The starting design is a 125-residue nanobody that sits against a DUF2949 domain-containing protein from Nostocales, meeting it with CDR2, CDR3 and one face of the framework. All structures and binding effects described here are computed predictions, and none has been measured.

Target sequence: MINCKTDKKLLHFLYHELELSHADVAVALRQRKFDEAPIPMLLWQYGLIDLQQLEKIFDWLAENV

Starting design: EVQLLESGGGEVQPGGSLRLSCAASGFTVSDNPMSWYRQAPGKQREWVSTIVGRGETKYAESVKGRFTISRDNAKNTLYLQMSSLRAEDTAVYYCAKPRDVGPDRDLSLDERFYWGQGTLVTVKP

Backbone model:
């Protein structure tokens, strides 16, 4: 589970604004121990989001980090 | 037709520098999140850096402070400036543009991007 304040806000955005399932997000989060890619790229790499969602996540990060 | 053509790889000594280029056609580089990946012999392709359409940059911790991703919109070209190179940076470097595909957990990394042919960077031990 992610404990950083920024990560909690990002997860809320993913679950509630983008309506991603907790199971799908968990797939990306588990890969962080093997892959340095940021969460949006992990979500993309594992086929959990489309390109529009990828761009929305990066936009969110620019405005909230 | 989307095409990506990497260049600029070569052999360097540790501590050296190289600038990689990725000439793009069939799309506008600044309208897309563009990435560099690398693949060392016997290893899986790994993420290095991304520049998003708004210009923000992200880096793998292993290259942060040494590599700089950038683009030249007039030339429709993506760059990776590499400095303080180390033996572990030896790899084939690939330019990557996300395909316009929906969510699909059965698609592999290779199937979710357009890739260039790669350019080899060798850092002598």

Residues are numbered sequentially along each chain, not by an antibody scheme. The binder's CDR3 gathers around the target's helical W44 and Q45 and follows the adjoining loop from G47 to D50. CDR2 lies along the target helix bearing F58, D59, A62 and E63, while the framework meets target Q45 and the loop from E36 to P38. Each mutant is built on and compared with the working design, the best one so far.

## Mutant 1: R112→L

Binder R112, in CDR3, hydrogen-bonds to the backbone of target W44 and I49 and rests against W44 and G47. Carrying R112→L, the binder is predicted to bind far worse than the working design, which stays unchanged. No reliable pose emerges. Leucine cannot form side-chain hydrogen bonds, which may be costly in this background.

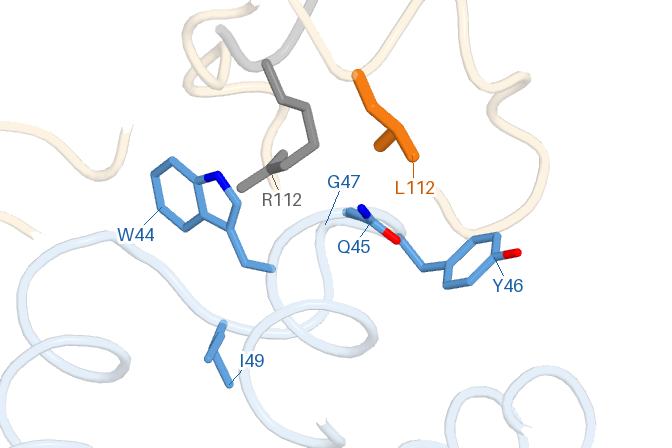
R112→L near target W44, G47 and I49, with the old side chain gray, the new one orange and target residues blue. In every panel, a dashed line is a polar contact in that particular model; the discussion ignores those that don't recur across predictions.

## Mutant 2: P98→Y/R112→M

Methionine replaces binder R112, and tyrosine replaces P98, a CDR3 residue touching target W44 and L51. The P98→Y/R112→M mutant is a far worse predicted binder than the working design and is set aside. It cannot be placed on the target with confidence. Lost hydrogen bonds and crowding by the tyrosine ring are both plausible causes.

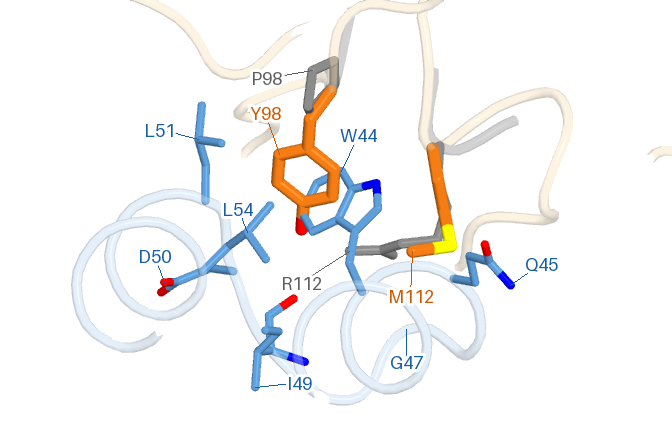
P98→Y/R112→M laid onto the working design's pose, beside target W44, I49, L51 and L54.

## Mutant 3: P33→M/V52→T

Binder P33, in CDR1, only grazes target L54 and E55, while V52, in CDR2, lies against target F58. The complex bearing P33→M/V52→T is predicted to be far tighter than that of the working design, and both mutations are carried forward. M33 now settles against target L54, E55 and F58, and T52 keeps the F58 contact. The flexible methionine probably covers hydrophobic surface beyond proline's reach, although neither mutation is tested alone.

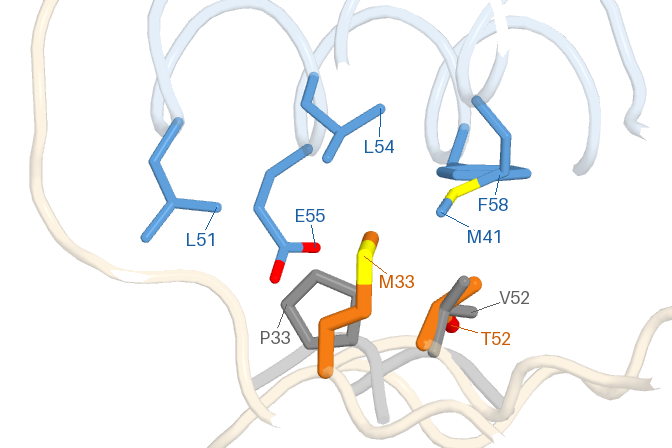
P33→M/V52→T with target L54, E55 and F58.

## Mutant 4: R112→E

This mutation reverses the charge of binder R112, which bonds to the target backbone at W44 and I49 and also touches Q45 and G47. In this binder, R112→E sharply reduces predicted binding and is not kept. The mutant has no dependable pose. A likely reason is that glutamate brings negative charge toward backbone oxygens that previously accepted hydrogen bonds.

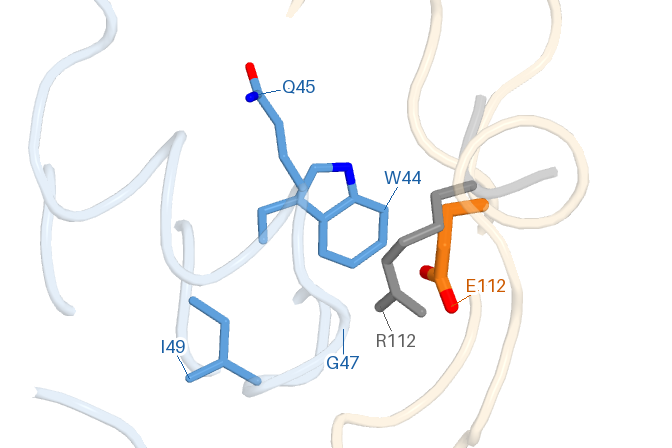
R112→E laid onto the working design's pose, beside target W44, Q45, G47 and I49.

## Mutant 5: K58→Y

Binder K58, in CDR2, leans on the target residue of the same number, F58. Set against the working design, the K58→Y mutant shows superior predicted binding, and the mutation joins P33→M/V52→T. Tyrosine retains the contact, and binder D100 now reaches target L51. An aromatic ring plausibly offers phenylalanine a broader, less polar partner than lysine does.

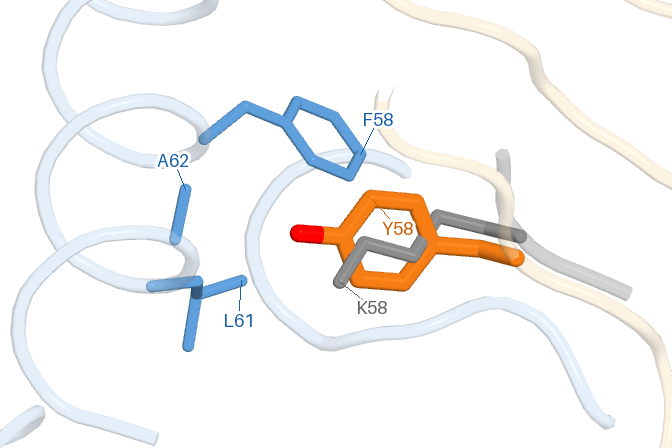
K58→Y with target F58, L61 and A62.

## Mutant 6: G53→K

Binder G53, in CDR2, has no consistent contact with the target. Carrying G53→K, the binder is expected to bind much like the working design, so glycine stays. The lysine lies against target E55 and forms a salt bridge with it. This pairing may only just repay the cost of ordering a long side chain and displacing water.

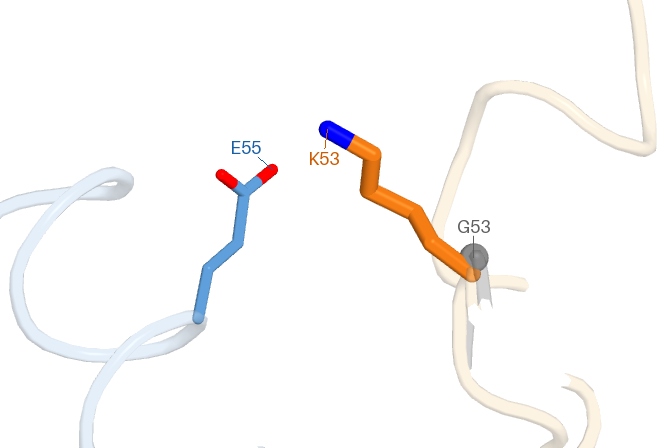
G53→K with target E55.

## Mutant 7: M33→W/R112→Y

Aromatic residues replace binder M33, which touches target L54 and F58, and binder R112, which bonds to the target backbone. The M33→W/R112→Y mutant is computed to be a far worse binder than the working design and is dropped. W33 contacts target M41, W44, L51 and L54 but leaves F58, while Y112 touches target W44 and Q45 without arginine's hydrogen bonds. Binder Y37 and D100 also lose their packing against target Q45 and L51, respectively, suggesting that the rings disturb the wider fit.

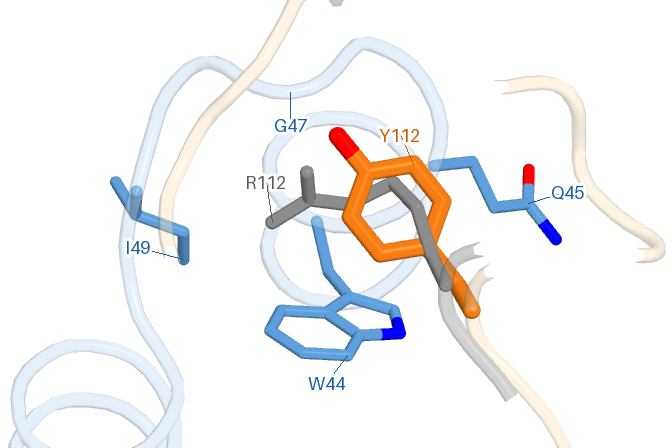
R112→Y with target W44, Q45, G47 and I49.

## Mutant 8: Y58→W/R99→I

Binder Y58 rests on target F58, and binder R99, in CDR3, brushes target W44 and L51. The modelled complex bearing Y58→W/R99→I is about as tight as that of the working design, and neither mutation is kept. W58 extends to target L61, while I99 only skims target W44. Binder M33 gains target E55 but binder V101 loses W44, so small gains and losses may cancel.

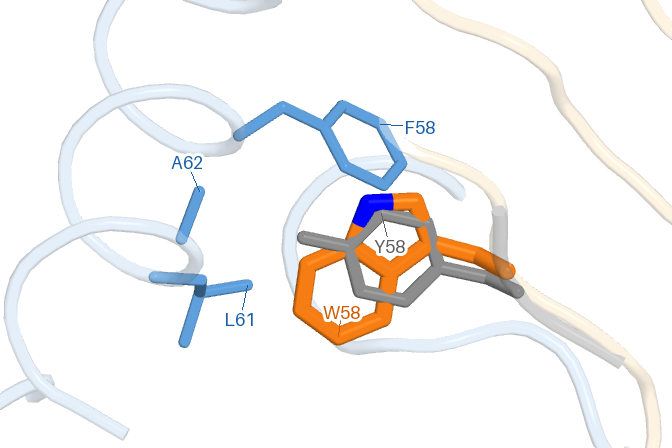
Y58→W with target F58, L61 and A62.

## Mutant 9: L109→A/R112→Y

In CDR3, L109 lies against target Q45, and R112 bonds to the target backbone at W44 and I49. In this binder, L109→A/R112→Y reduces predicted binding, and the working design stands. A109 scarcely reaches Q45. Y112 touches target W44 and G47 and makes a backbone hydrogen bond with W44, but none with I49. Binder P98 and V101 also lose target L51 and W44, respectively. Either mutation could be loosening CDR3.

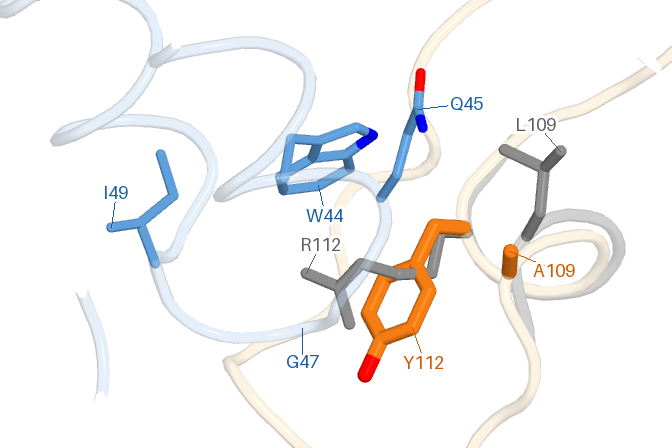
L109→A/R112→Y with target W44, Q45, G47 and I49.

## Mutant 10: R105→S/L109→Y

Binder R105, in CDR3, forms a salt bridge with target D24 and touches L48, while binder L109 meets target Q45. Set against the working design, the R105→S/L109→Y mutant shows inferior predicted binding and is not adopted. S105 makes no lasting contact, whereas Y109 stays on target Q45, joined by binder F113. The lost arginine contacts are the simplest explanation, though a cost from tyrosine cannot be excluded.

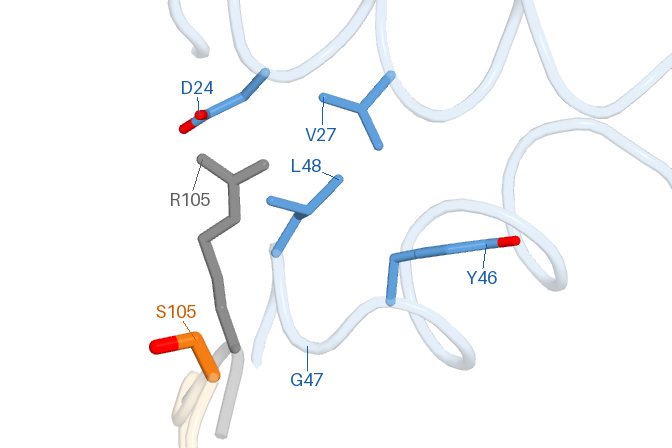
R105→S with target D24, V27 and L48.

## Mutant 11: M33→I/D104→G

Binder M33 covers target L54 and F58, and D104, in CDR3, shares a backbone-to-backbone hydrogen bond with target G47. Carrying M33→I/D104→G, the binder is predicted to bind like the working design, which is retained. I33 touches target L54, E55 and F58, and G104 keeps the bond, although binder P103 loses target L48. Isoleucine appears to do methionine's job, and a main-chain bond needs no aspartate side chain.

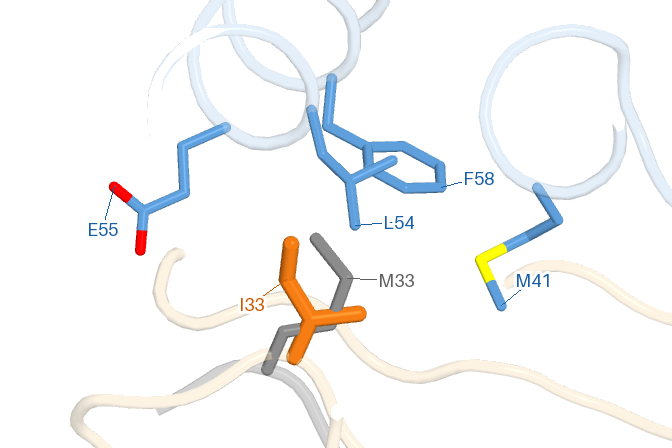
M33→I with target M41, L54, E55 and F58.

## Mutant 12: P103→T/R112→L

Binder P103, in CDR3, lies along target L48, I49 and D50, and binder R112 bonds to the nearby target backbone. The P103→T/R112→L mutant is predicted to be about as good a binder as the working design and does not replace it. T103 keeps proline's contacts, and L112 rests on target W44 and Q45 without hydrogen bonds. The contacts do not explain why leucine is tolerated here but not in mutant 1. Threonine or the mutations already adopted may compensate.

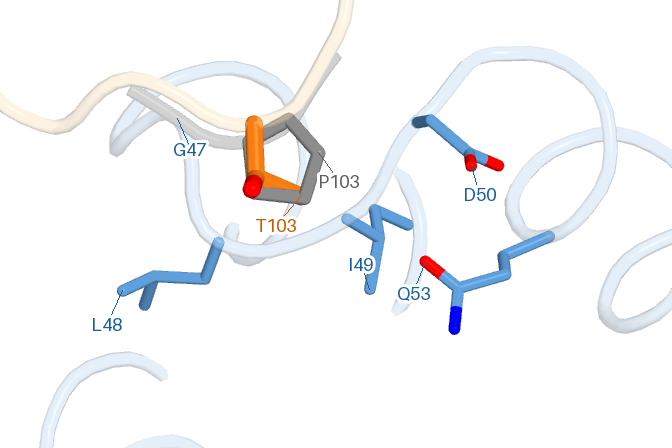
P103→T with target L48, I49 and D50.

## Mutant 13: P103→K/R112→W

Lysine replaces binder P103 along target L48 to D50, and tryptophan replaces binder R112 beside target W44, G47 and I49. The complex bearing P103→K/R112→W is predicted to be far looser than that of the working design, and the pair is discarded. K103 keeps the loop contacts and hydrogen-bonds to target Q53. W112 touches target W44, Q45 and G47, bonding to the Q45 backbone in place of arginine's partners, and binder V101 loses target W44. The bulky indole may displace CDR3, though lysine could share the blame.

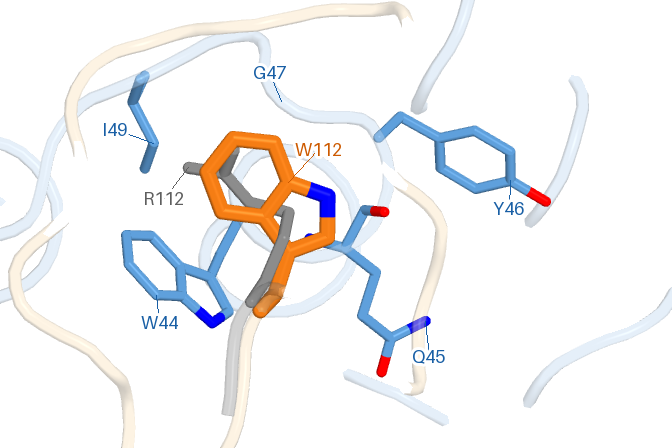
R112→W with target W44, Q45, G47 and I49.

## Mutant 14: R54→T/V101→I

Binder R54, in CDR2, forms salt bridges with target D59 and E63, and V101, in CDR3, touches target W44. In this binder, R54→T/V101→I leaves predicted binding essentially unaltered and is not carried forward. T54 has no regular partner, while I101 stays against W44. The salt bridges may be worth little, unless isoleucine offsets their loss.

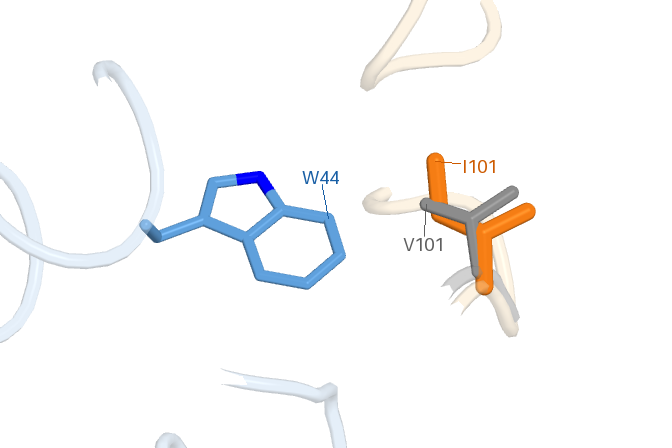
V101→I with target W44.

## Mutant 15: R99→L

Binder R99 makes only glancing contact with target W44 and L51. Set against the working design, the R99→L mutant is practically indistinguishable in predicted binding, so arginine remains. Leucine touches the same residues just as lightly, suggesting that the position is too peripheral to profit from a hydrophobic side chain.

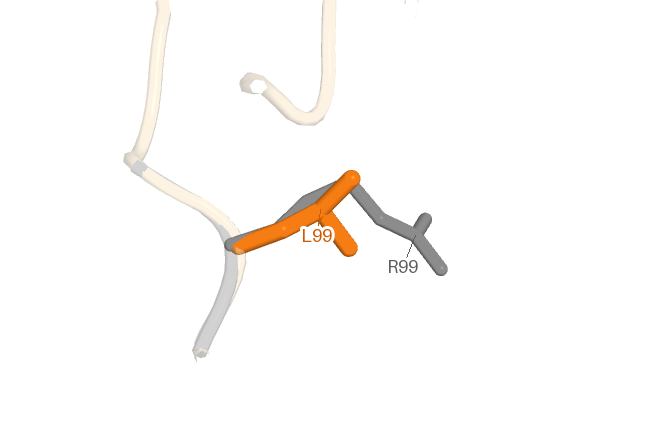
R99→L, with no target residue close enough to be drawn.

## Mutant 16: P103→Q/L109→T

Polar residues replace binder P103, along target L48 to D50, and binder L109, against target Q45. Carrying P103→Q/L109→T, the binder is expected to bind like the working design, which again stands. Q103 keeps target L48 and I49, trading D50 for a hydrogen bond to Q53. T109 still touches target Q45 and bonds to its backbone. These new bonds may merely replace ones made with water.

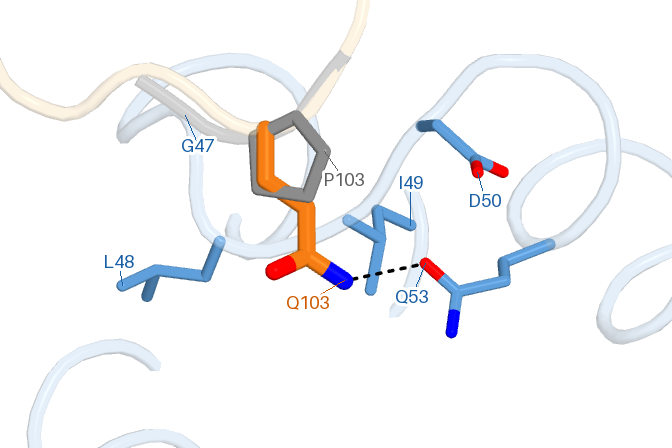
P103→Q with target L48, I49, D50 and Q53.

## Mutant 17: P98→L/F113→W

In CDR3, P98 sits against target W44 and L51, and F113 also meets target W44. The P98→L/F113→W mutant is a far worse predicted binder than the working design and is rejected. Both positions keep their partners, with L98 adding target L54 and W113 adding target M41, so the contacts alone do not explain the loss. Larger side chains may strain the fit around W44, or removing proline may alter the loop's shape.

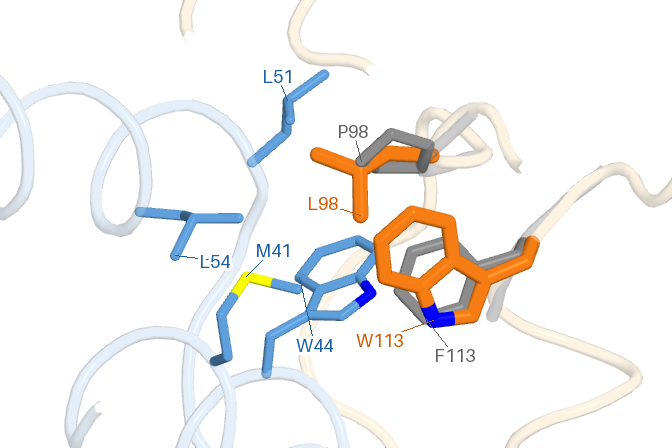
P98→L/F113→W with target M41, W44, L51 and L54.

## What the predictions favor

The best design overall carries P33→M/V52→T/K58→Y. It is predicted to bind far better than the start, with a confidently modelled interface.

Final design: EVQLLESGGGEVQPGGSLRLSCAASGFTVSDNMMSWYRQAPGKQREWVSTITGRGETYYAESVKGRFTISRDNAKNTLYLQMSSLRAEDTAVYYCAKPRDVGPDRDLSLDERFYWGQGTLVTVKP

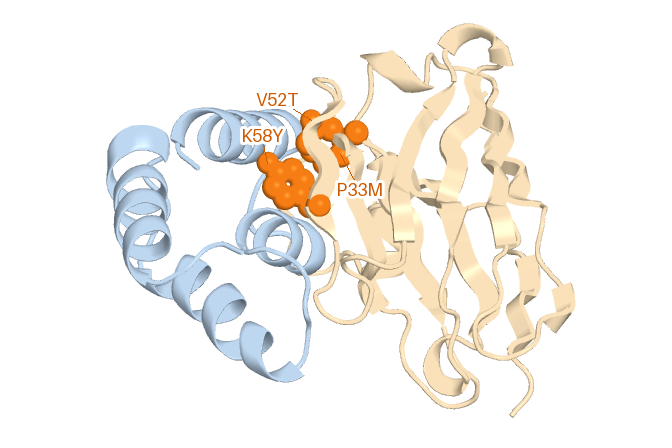
The final complex, with the target pale blue, the binder pale orange and the side chains that differ from the start as orange spheres.

The predictions favor a binder that covers the hydrophobic patch at target L54 and F58. Methionine at binder position 33 serves well alongside threonine at 52, as does an aromatic residue at 58. Isoleucine at 33 and tryptophan at 58 appear acceptable, although each is seen only with a second mutation.

Around target W44 and the following loop, the predictions favor leaving CDR3 intact. Arginine is the safest residue at binder position 112, where it bonds to the target backbone: every mutant replacing it fares worse except P103→T/R112→L. Paired mutations also support keeping binder R105 opposite target D24, and binder P98 and F113 against target W44. The framework contacts, including binder Y37 and W47, persist but are untested.

Binder positions 53, 54, 99, 101, 103, 104 and 109 each accept at least one substitution with little predicted effect, and added salt bridges or hydrogen bonds there bring no clear gain. The changes to avoid are an acidic or aromatic residue at 112 and, less certainly, extra bulk at 33, 98 or 113 directed toward target W44, where added contacts accompany much weaker predicted binding.